# Shaping a minibinder for the edge of a RimI-like enzyme

The binder covers a patch on a Gammaproteobacteria ribosomal protein S18 acetylase RimI-like enzyme where the N-terminal strand runs beside a helix. The strand offers backbone hydrogen bonds, the helix offers a surface for side chains to rest on, and charged residues lie in the surrounding loops.

Target sequence: MDTKVIYVERDKHYLEFNDLFEEYASDLPEEVRSKVVGQLFELPYFHGFICFVNNQPAACAVCYESFSTYRSMKLLNVHDFMVSERYRGKGLGKILLNGIEQYCNANEYLKITLEVNNNNTVAKKLYQSCGFEDYQVEQKDLNHWQKYLV

Starting binder, 91 residues: SLKIEELEKKLKKEVKKQFAGEGIKKANVSINPDGNIRWWYLTKKGRFVFYWFDPDGDDKEVDDGFPELSPEVKELVKELKKEVREYRKRQ

Predicted structure:
């Protein structure tokens, strides 16, 4: 099975990326879901990726760039990550993460981050097989705080 | 394998040649331990394409719906798949 991962450019694969996102976010109201991808492409720190199998869009990721001040290097967070249901069980998650990793290597990023529910053992095994680890082992005294403004 | 390493170098050279008009910033070709052939390119304008080729896959899949690859690149991928299959048989 030959596959390809592409960095998504607005004028090339918008429709394919949007179709995958709409499958991913099918539980959102249509009015919200239909606007999100357009909004993402207006963000300068958004980076999207599509995995294709036999010229068919099969998986995608929504990523956000940030920066480590102490290391003076870019970071990439994989915020949303999905494999289309009809393409699951074919190893495409690993391929998509490999493509994202090579994009980051080529652009000299420091690291890739993601968040995964503790009880999601399938996803954790995938991520571990790709070299991800729980960094709380190193940062156990770090807390995350929030304040809603809406 | 020296033959596989030779083909990797040839493939990297041909990929750079085919996409030279887009202004290649970086490119890479590698074969992972399980035999899958991976290569990618990054242009100066930020275009990025990453390929993952299965050495046991149908040779027609190299042609199938991705950015058109030159005959030279297609032939090298086909040869590389064959050499990876042959190398695994000797192991």
């Amino acid at each position: 099975m030959d596959t390809k991962v592409i960095y998504v450019e607005r004028d090339k694969h918008y429709l394919e990326f949007n179709d995958l996102f709409e499958e991913y976010a099918s539980d959102l109201p249509e009015e919200v879901r239909s606007k999100v991808v357009g909004q993402l492409f207006e963000l300068p720190y958004f980076h999207g990726f599509i995995c294709f199998v036999n010229n068919q869009p099969a998986a995608c990721a929504v990523c956000y760039e940030s920066f480590s001040t102490y290391r003076s290097m870019k970071l990439l967070n994989v915020h949303d990550f999905m494999v289309s249901e009809r393409y699951r069980g074919k190893g495409l998650g690993k391929i998509l993460l490999n493509g994202i990793e090579q994009y980051c290597n080529a652009n000299e990023y420091l690291k890739i981050t993601l968040e995964v529910n503790n009880n999601n053992t399938v996803a954790k095994k995938l991520y571990q097989s790709c070299g991800f680890e729980d960094y709380q082992v190193e940062q156990k005294d770090l807390n995350h705080w929030q304040k809603y403004l809406v | 394998s020296l033959k596989i390493e030779e083909l990797e170098k040839k493939l990297k050279k041909e990929v750079k040649k085919q996409f030279a008009g887009e202004g290649i910033k970086k490119a890479n070709v590698s074969i992972n331990p399980d035999g899958n052939i991976r290569w990618w390119y990054l242009t100066k304008k930020g275009r990025f394409v990453f390929y993952w080729f299965d050495p046991d896959g149908d040779d027609k899949e190299v042609d199938d719906g991705f950015p058109e690859l030159s005959p030279e690149v297609k032939e090298l991928v086909k040869e590389l798949k064959k050499e990876v299959r042959e190398y695994r048989k000797r192991q």

All structures and binding effects described here are computed predictions, and none is an experimental measurement. Each round applies one or more mutations to the current lead, the best design so far, and ranks the variant against it.

## The paired strands and their neighbours

The first round combines F48I+E61D+G65I. Binder F48 pairs its backbone with target Y7 and rests against Y7, Q102 and Y103. Binder E61 hydrogen-bonds to the backbone of target D2, while binder G65 grazes target K4. Is this variant predicted to bind worse than the starting design?

Yes, far worse, and it has no reliable modelled position on the target. Losing the aromatic ring is a plausible cause, but the three mutations cannot be separated.

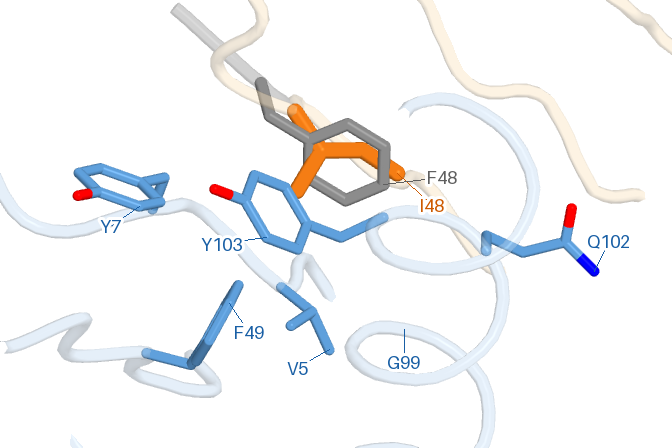
F48I near target Y7, Q102 and Y103, with the old side chain gray, the new one orange and target residues blue. Here and below, any dashes link polar atoms that lie close in one sampled model; the text goes by what most predictions agree on, which may be fewer bonds.

D64G removes a side chain from the binder's second helix that only brushes target N55. Does the variant gain or lose predicted affinity?

Neither, so the current lead stays. The glycine backbone hydrogen-bonds to target K4, with no evident net benefit.

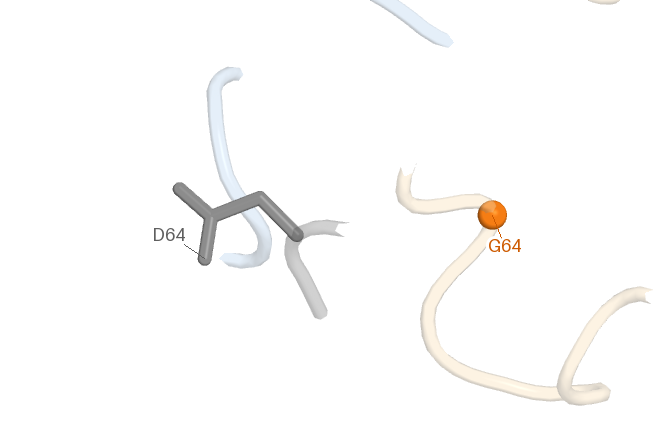
D64G, with the old binder laid onto the new pose and no target residue close enough to draw.

L42A shortens a leucine on the binder's second strand that leans on target A106. Is it predicted to be a gain-of-affinity mutation?

No, computed affinity falls sharply and the mutation is dropped. No dependable bound arrangement emerges, which suggests that alanine is too short to maintain the hydrophobic contact with the target helix.

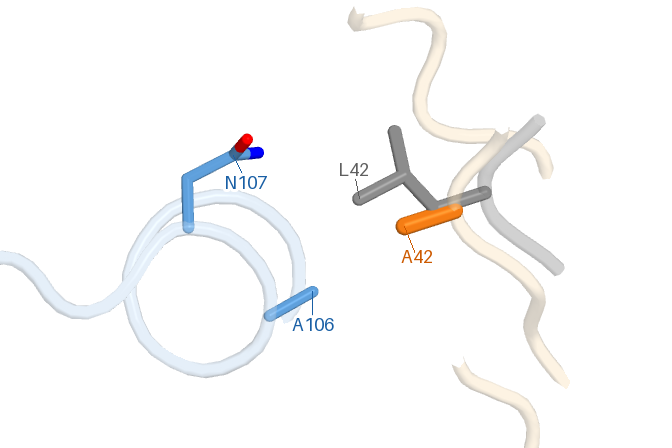
L42A beside target A106 and N107, with the variant laid onto the earlier pose.

Next comes Y51D+W52Q+K81Y. On the binder's third strand, Y51 touches target K4, and W52 pairs with the backbone of target T3 while covering I95 and N98. Binder K81, in the third helix, forms a salt bridge with target D2. Does the variant outperform the current lead in predicted binding?

No, it underperforms badly and is set aside. Binder Q52 keeps the backbone pairing but loses the helix contacts, binder D51 still touches target K4 but brings negative charge near target D2, and the salt bridge disappears. Binder R38 and D54 also lose contacts, while G65 and F66 gain some. Lost packing and poorer charge matching probably both contribute.

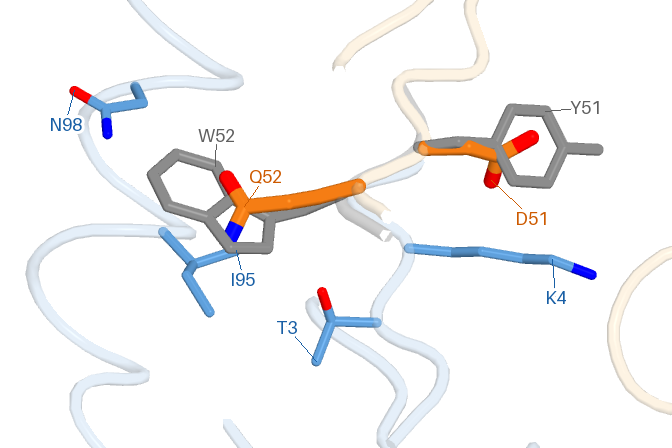
W52Q and Y51D with target T3, K4, I95 and N98.

Consider F50Y, which adds a hydroxyl group in the middle of the binder's third strand. F50 pairs with the backbone of target V5 and nestles among target V5, N98, G99 and Q102. Does the mutation raise, lower or preserve predicted binding?

It raises it greatly, and this variant becomes the current lead. Tyrosine keeps the same contacts and shows no new hydrogen bond to the target. Elsewhere, binder F66 settles against target D2 and binder E68 forms a salt bridge with target K4, while binder R38 and V49 release target N98 and K4, respectively. The benefit may come from this wider adjustment, since the local contacts do not explain it.

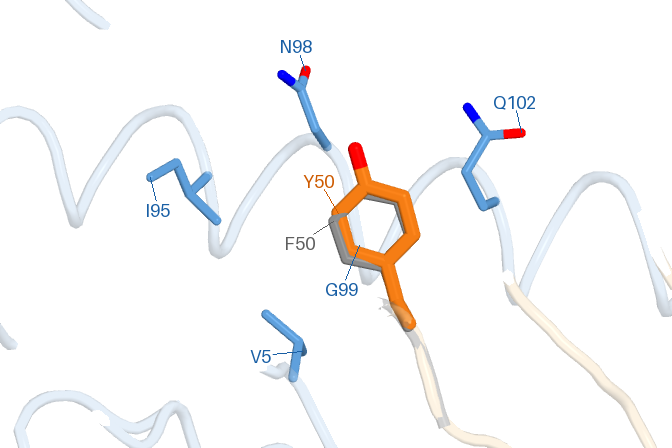
F50Y among target V5, I95, N98, G99 and Q102.

## The flanks of the target strand

F66L changes a binder loop residue that lies across target D2, T3 and K4. Is the variant expected to bind worse than the current lead?

Yes, by a wide margin, so F66 stays. Leucine sits against target I6 and H13 instead. Binder V62 and D64 pick up contacts, but R47, D54 and E61 lose some. The flat ring may be what holds this loop over the start of the target strand.

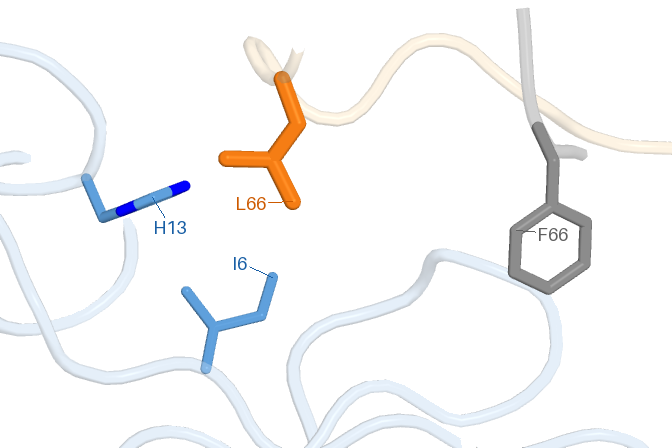
F66L near target I6 and H13, with the old binder laid onto the new pose.

R47D reverses a charge on the binder's third strand. The arginine forms a salt bridge with target E9 and touches the like-charged target K12. Does the variant gain or lose modelled affinity?

It loses a great deal, and arginine is kept. Aspartate bridges to target K12 but now sits near the negative E9. Binder F48 also loses its packing against target Y7, and binder E61 and F66 lose contacts with target D2. The two salt bridges appear not to be interchangeable, perhaps because the shorter side chain favors a different seating.

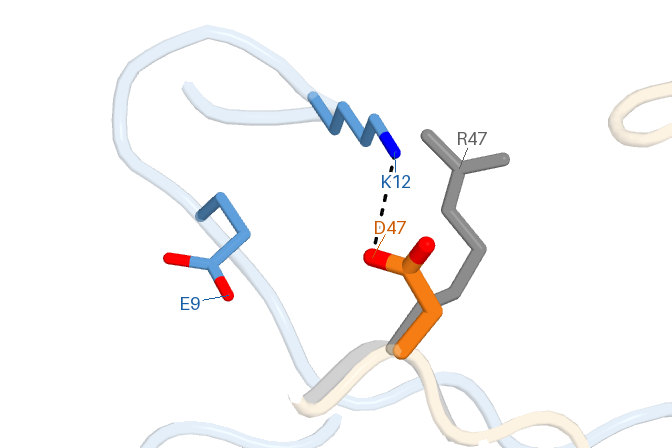
R47D with target E9 and K12.

G46F+G65T+F66N alters two binder glycines and the loop phenylalanine. G46 skims target Y7, G65 skims target K4, N54 and N55, and F66 covers target D2, T3 and K4. Is this a gain-of-affinity combination in the prediction?

No, it greatly reduces predicted affinity and is discarded. Binder T65 reaches target N54, but binder F46 and N66 make only glancing contact with target E9 and K4, respectively, and the binder's F48 ring leaves target Y7. Removing the F66 ring is a likely contributor, given F66L, though this round does not isolate it.

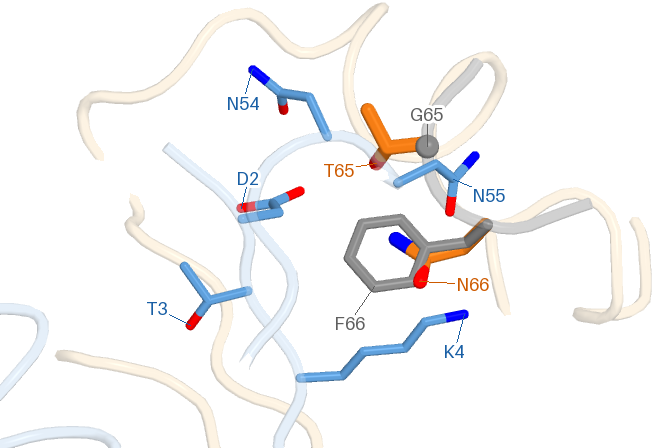
F66N and G65T with target D2, T3, K4, N54 and N55.

G46I puts a branched side chain on the binder's third strand, where glycine hardly reaches target Y7. Is it predicted to outperform the current lead at binding?

No, it falls far behind and is dropped. The variant cannot be placed on the target with confidence. A bulky group branching close to the backbone may crowd this spot or disturb a conformation that glycine allows.

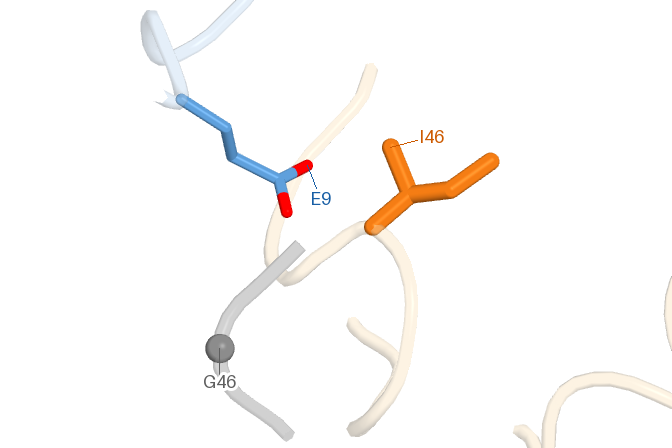
G46I near target E9, with the variant laid onto the earlier pose.

Consider F48P, at the binder residue that pairs with target Y7 and lies against Y7, Q102 and Y103. Does it raise, lower or preserve computed binding?

It lowers it steeply, so F48 remains. No trustworthy complex is predicted. Proline lacks both the aromatic ring and the backbone NH, so it probably harms packing and strand pairing together.

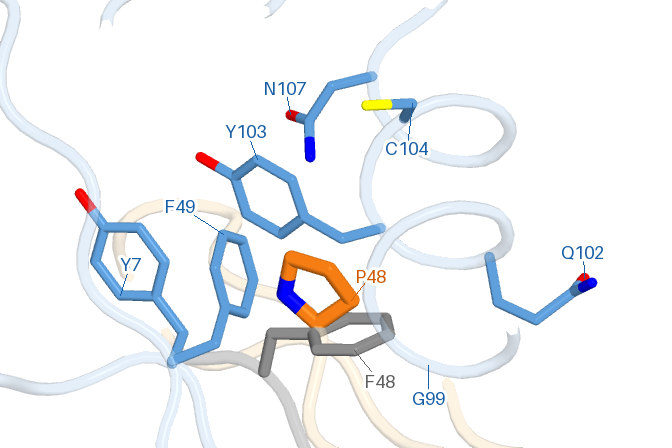
F48P near target Y7, Q102 and Y103, with the variant laid onto the earlier pose.

Y51W enlarges the binder ring that rests on target K4. Is this variant a worse predicted binder than the current lead?

Yes, much worse, and tyrosine is retained. Tryptophan still touches target K4, and binder F66 gains contacts with target K4 and H13. However, binder E61 loses its hydrogen bond to target D2, and binder R47 no longer rests on target K12. The larger ring may push its neighbours out of position.

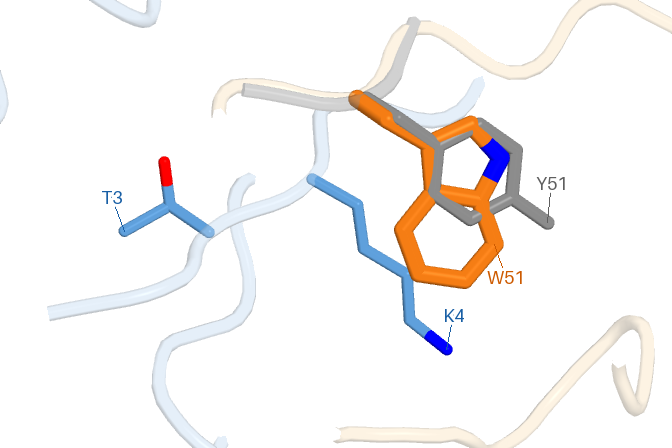
Y51W beside target T3 and K4.

## The centre, the rim and the scaffold behind them

Y50F+G57A+G65N restores phenylalanine and gives two binder glycines side chains. Y50 contacts target V5, N98, G99 and Q102. G57, in a loop, grazes target M1, and G65 lightly touches target K4, N54 and N55. Does the variant gain or lose predicted affinity?

It gains, and all three mutations pass into the current lead. Binder F50 keeps the central contacts, A57 rests on target M1, and N65 packs against target N54 and hydrogen-bonds to it. Binder R38 regains its hydrogen bond to target N98. Because tyrosine is favored in the earlier comparison, the new rim contacts are a plausible source of the gain, but no single mutation can be credited.

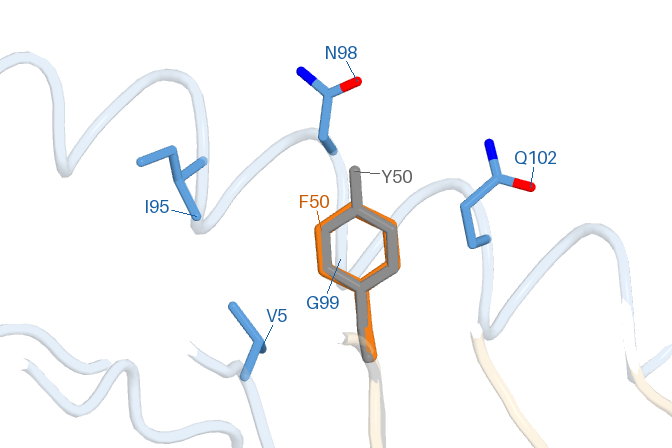
Y50F among target V5, I95, N98, G99 and Q102.

I31V trims a residue on the binder's first strand that has no lasting contact with the target. Is it a gain-of-affinity mutation in the model?

No, predicted affinity is about the same, and I31 stays. Valine makes no steady contact either, and the scaffold seems to tolerate the small change.

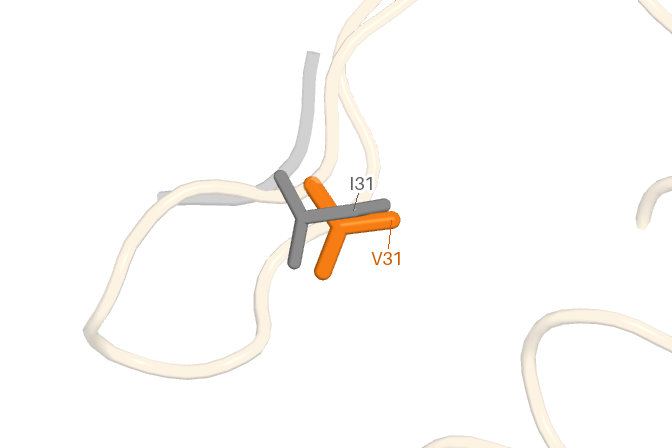
I31V, with no target residue close enough to draw.

L42M+W52H+D54Y spans the interface. Binder L42 touches target A106, and W52 pairs with target T3 while covering target I95 and N98. Binder D54 rests on target M1 and hydrogen-bonds to both M1 and D2. Does the variant outperform the current lead in computed binding?

No, it underperforms and is not kept. Binder M42 reaches target A106 and N107, but H52 gives up target N98, and Y54 loses the hydrogen bond to target M1. Binder R38 loses its bond to target N98, and E61 its packing on target D2. These losses probably outweigh methionine's extra reach, though their individual costs are unknown.

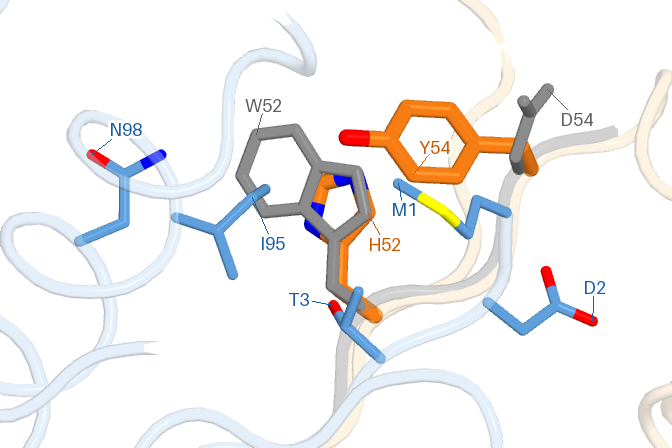
W52H and D54Y with target M1, D2, T3, I95 and N98.

Consider G46N, at the binder glycine that just brushes target Y7. Does it raise, lower or preserve predicted binding?

It roughly preserves it, leaving the current lead unchanged. Asparagine touches target Y103 and hydrogen-bonds to it, perhaps only repaying the cost of shedding water. It also adopts glycine-like backbone angles more readily than isoleucine does, which may explain their different outcomes.

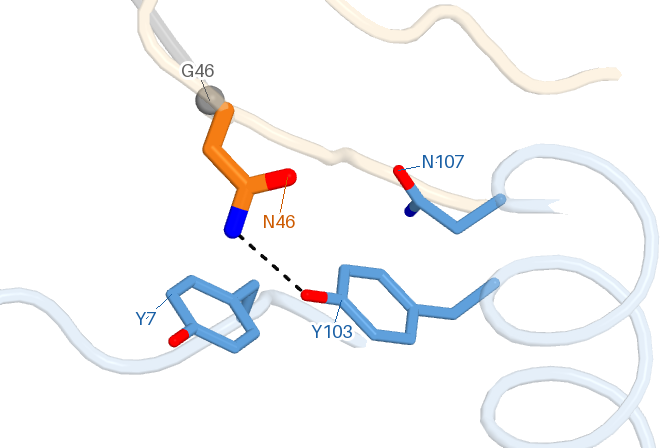
G46N with target Y7, Y103 and N107.

W39V shrinks a residue on the binder's second strand that makes no persistent target contact. Is the variant predicted to bind worse than the current lead?

No, it ranks better and takes over the lead. Valine has no steady target contact either, so the contacts do not explain the gain. Its preference for strands might help support the neighbouring binder residues W40 and L42.

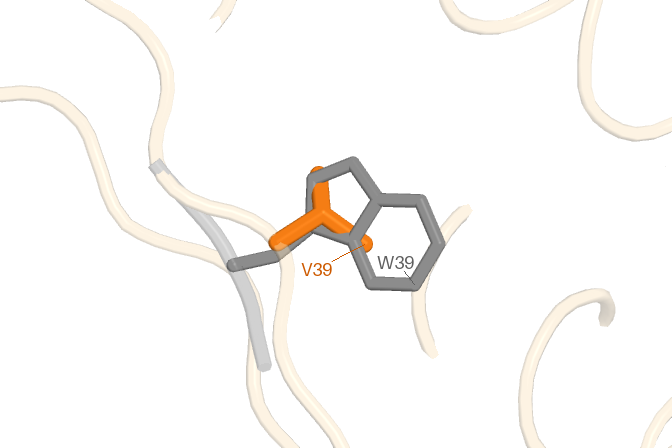
W39V, with no target residue close enough to draw.

## The whole interface

The best design overall carries W39V+G57A+G65N, with position 50 back at phenylalanine. Its predicted binding is far better than that of the starting design, and its interface is modelled with confidence.

Final binder: SLKIEELEKKLKKEVKKQFAGEGIKKANVSINPDGNIRVWYLTKKGRFVFYWFDPDADDKEVDDNFPELSPEVKELVKELKKEVREYRKRQ

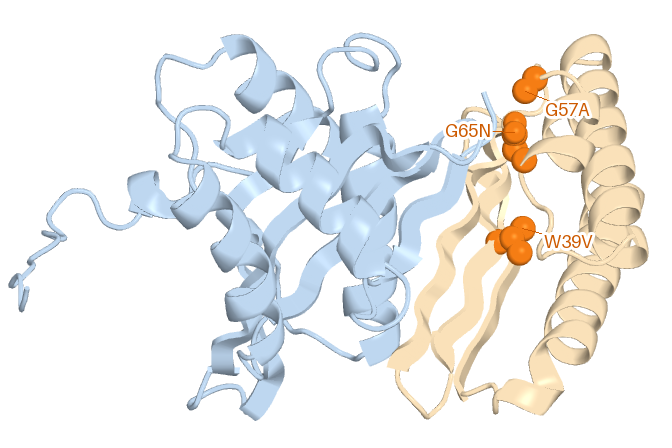
The final complex, with the target pale blue, the binder pale orange and side chains that differ from the start as orange spheres.

The predictions favor a binder strand whose positions 48, 50 and 52 pair with target Y7, V5 and T3 while laying aromatic rings against the target helix. Phenylalanine suits 48, tyrosine or phenylalanine suits 50, and tryptophan suits 52. Tyrosine wins the only isolated comparison at 50 and is untested in the final background. Alongside, binder W40 and a hydrophobic side chain of leucine's size at 42 cover target A106.

Around this core, the favored binder has arginine at 47 facing target E9, tyrosine at 51 on target K4, and phenylalanine at 66 across target D2 to K4. Binder D54 and K81 hold the target's N-terminal residues, and binder E68 bridges to target K4. Binder A57 and N65, favored as part of a combination, extend the rim to target M1 and N54, and valine is preferred to tryptophan at scaffold position 39.

The predictions argue against proline in the pairing strand, alanine at 42, isoleucine at 46, aspartate at 47, tryptophan at 51 and loss of the ring at 66. Combinations that shrink binder F48 or W52 also fare poorly. New contacts at the rim appear worthwhile only when the central pairing and aromatic packing stay intact.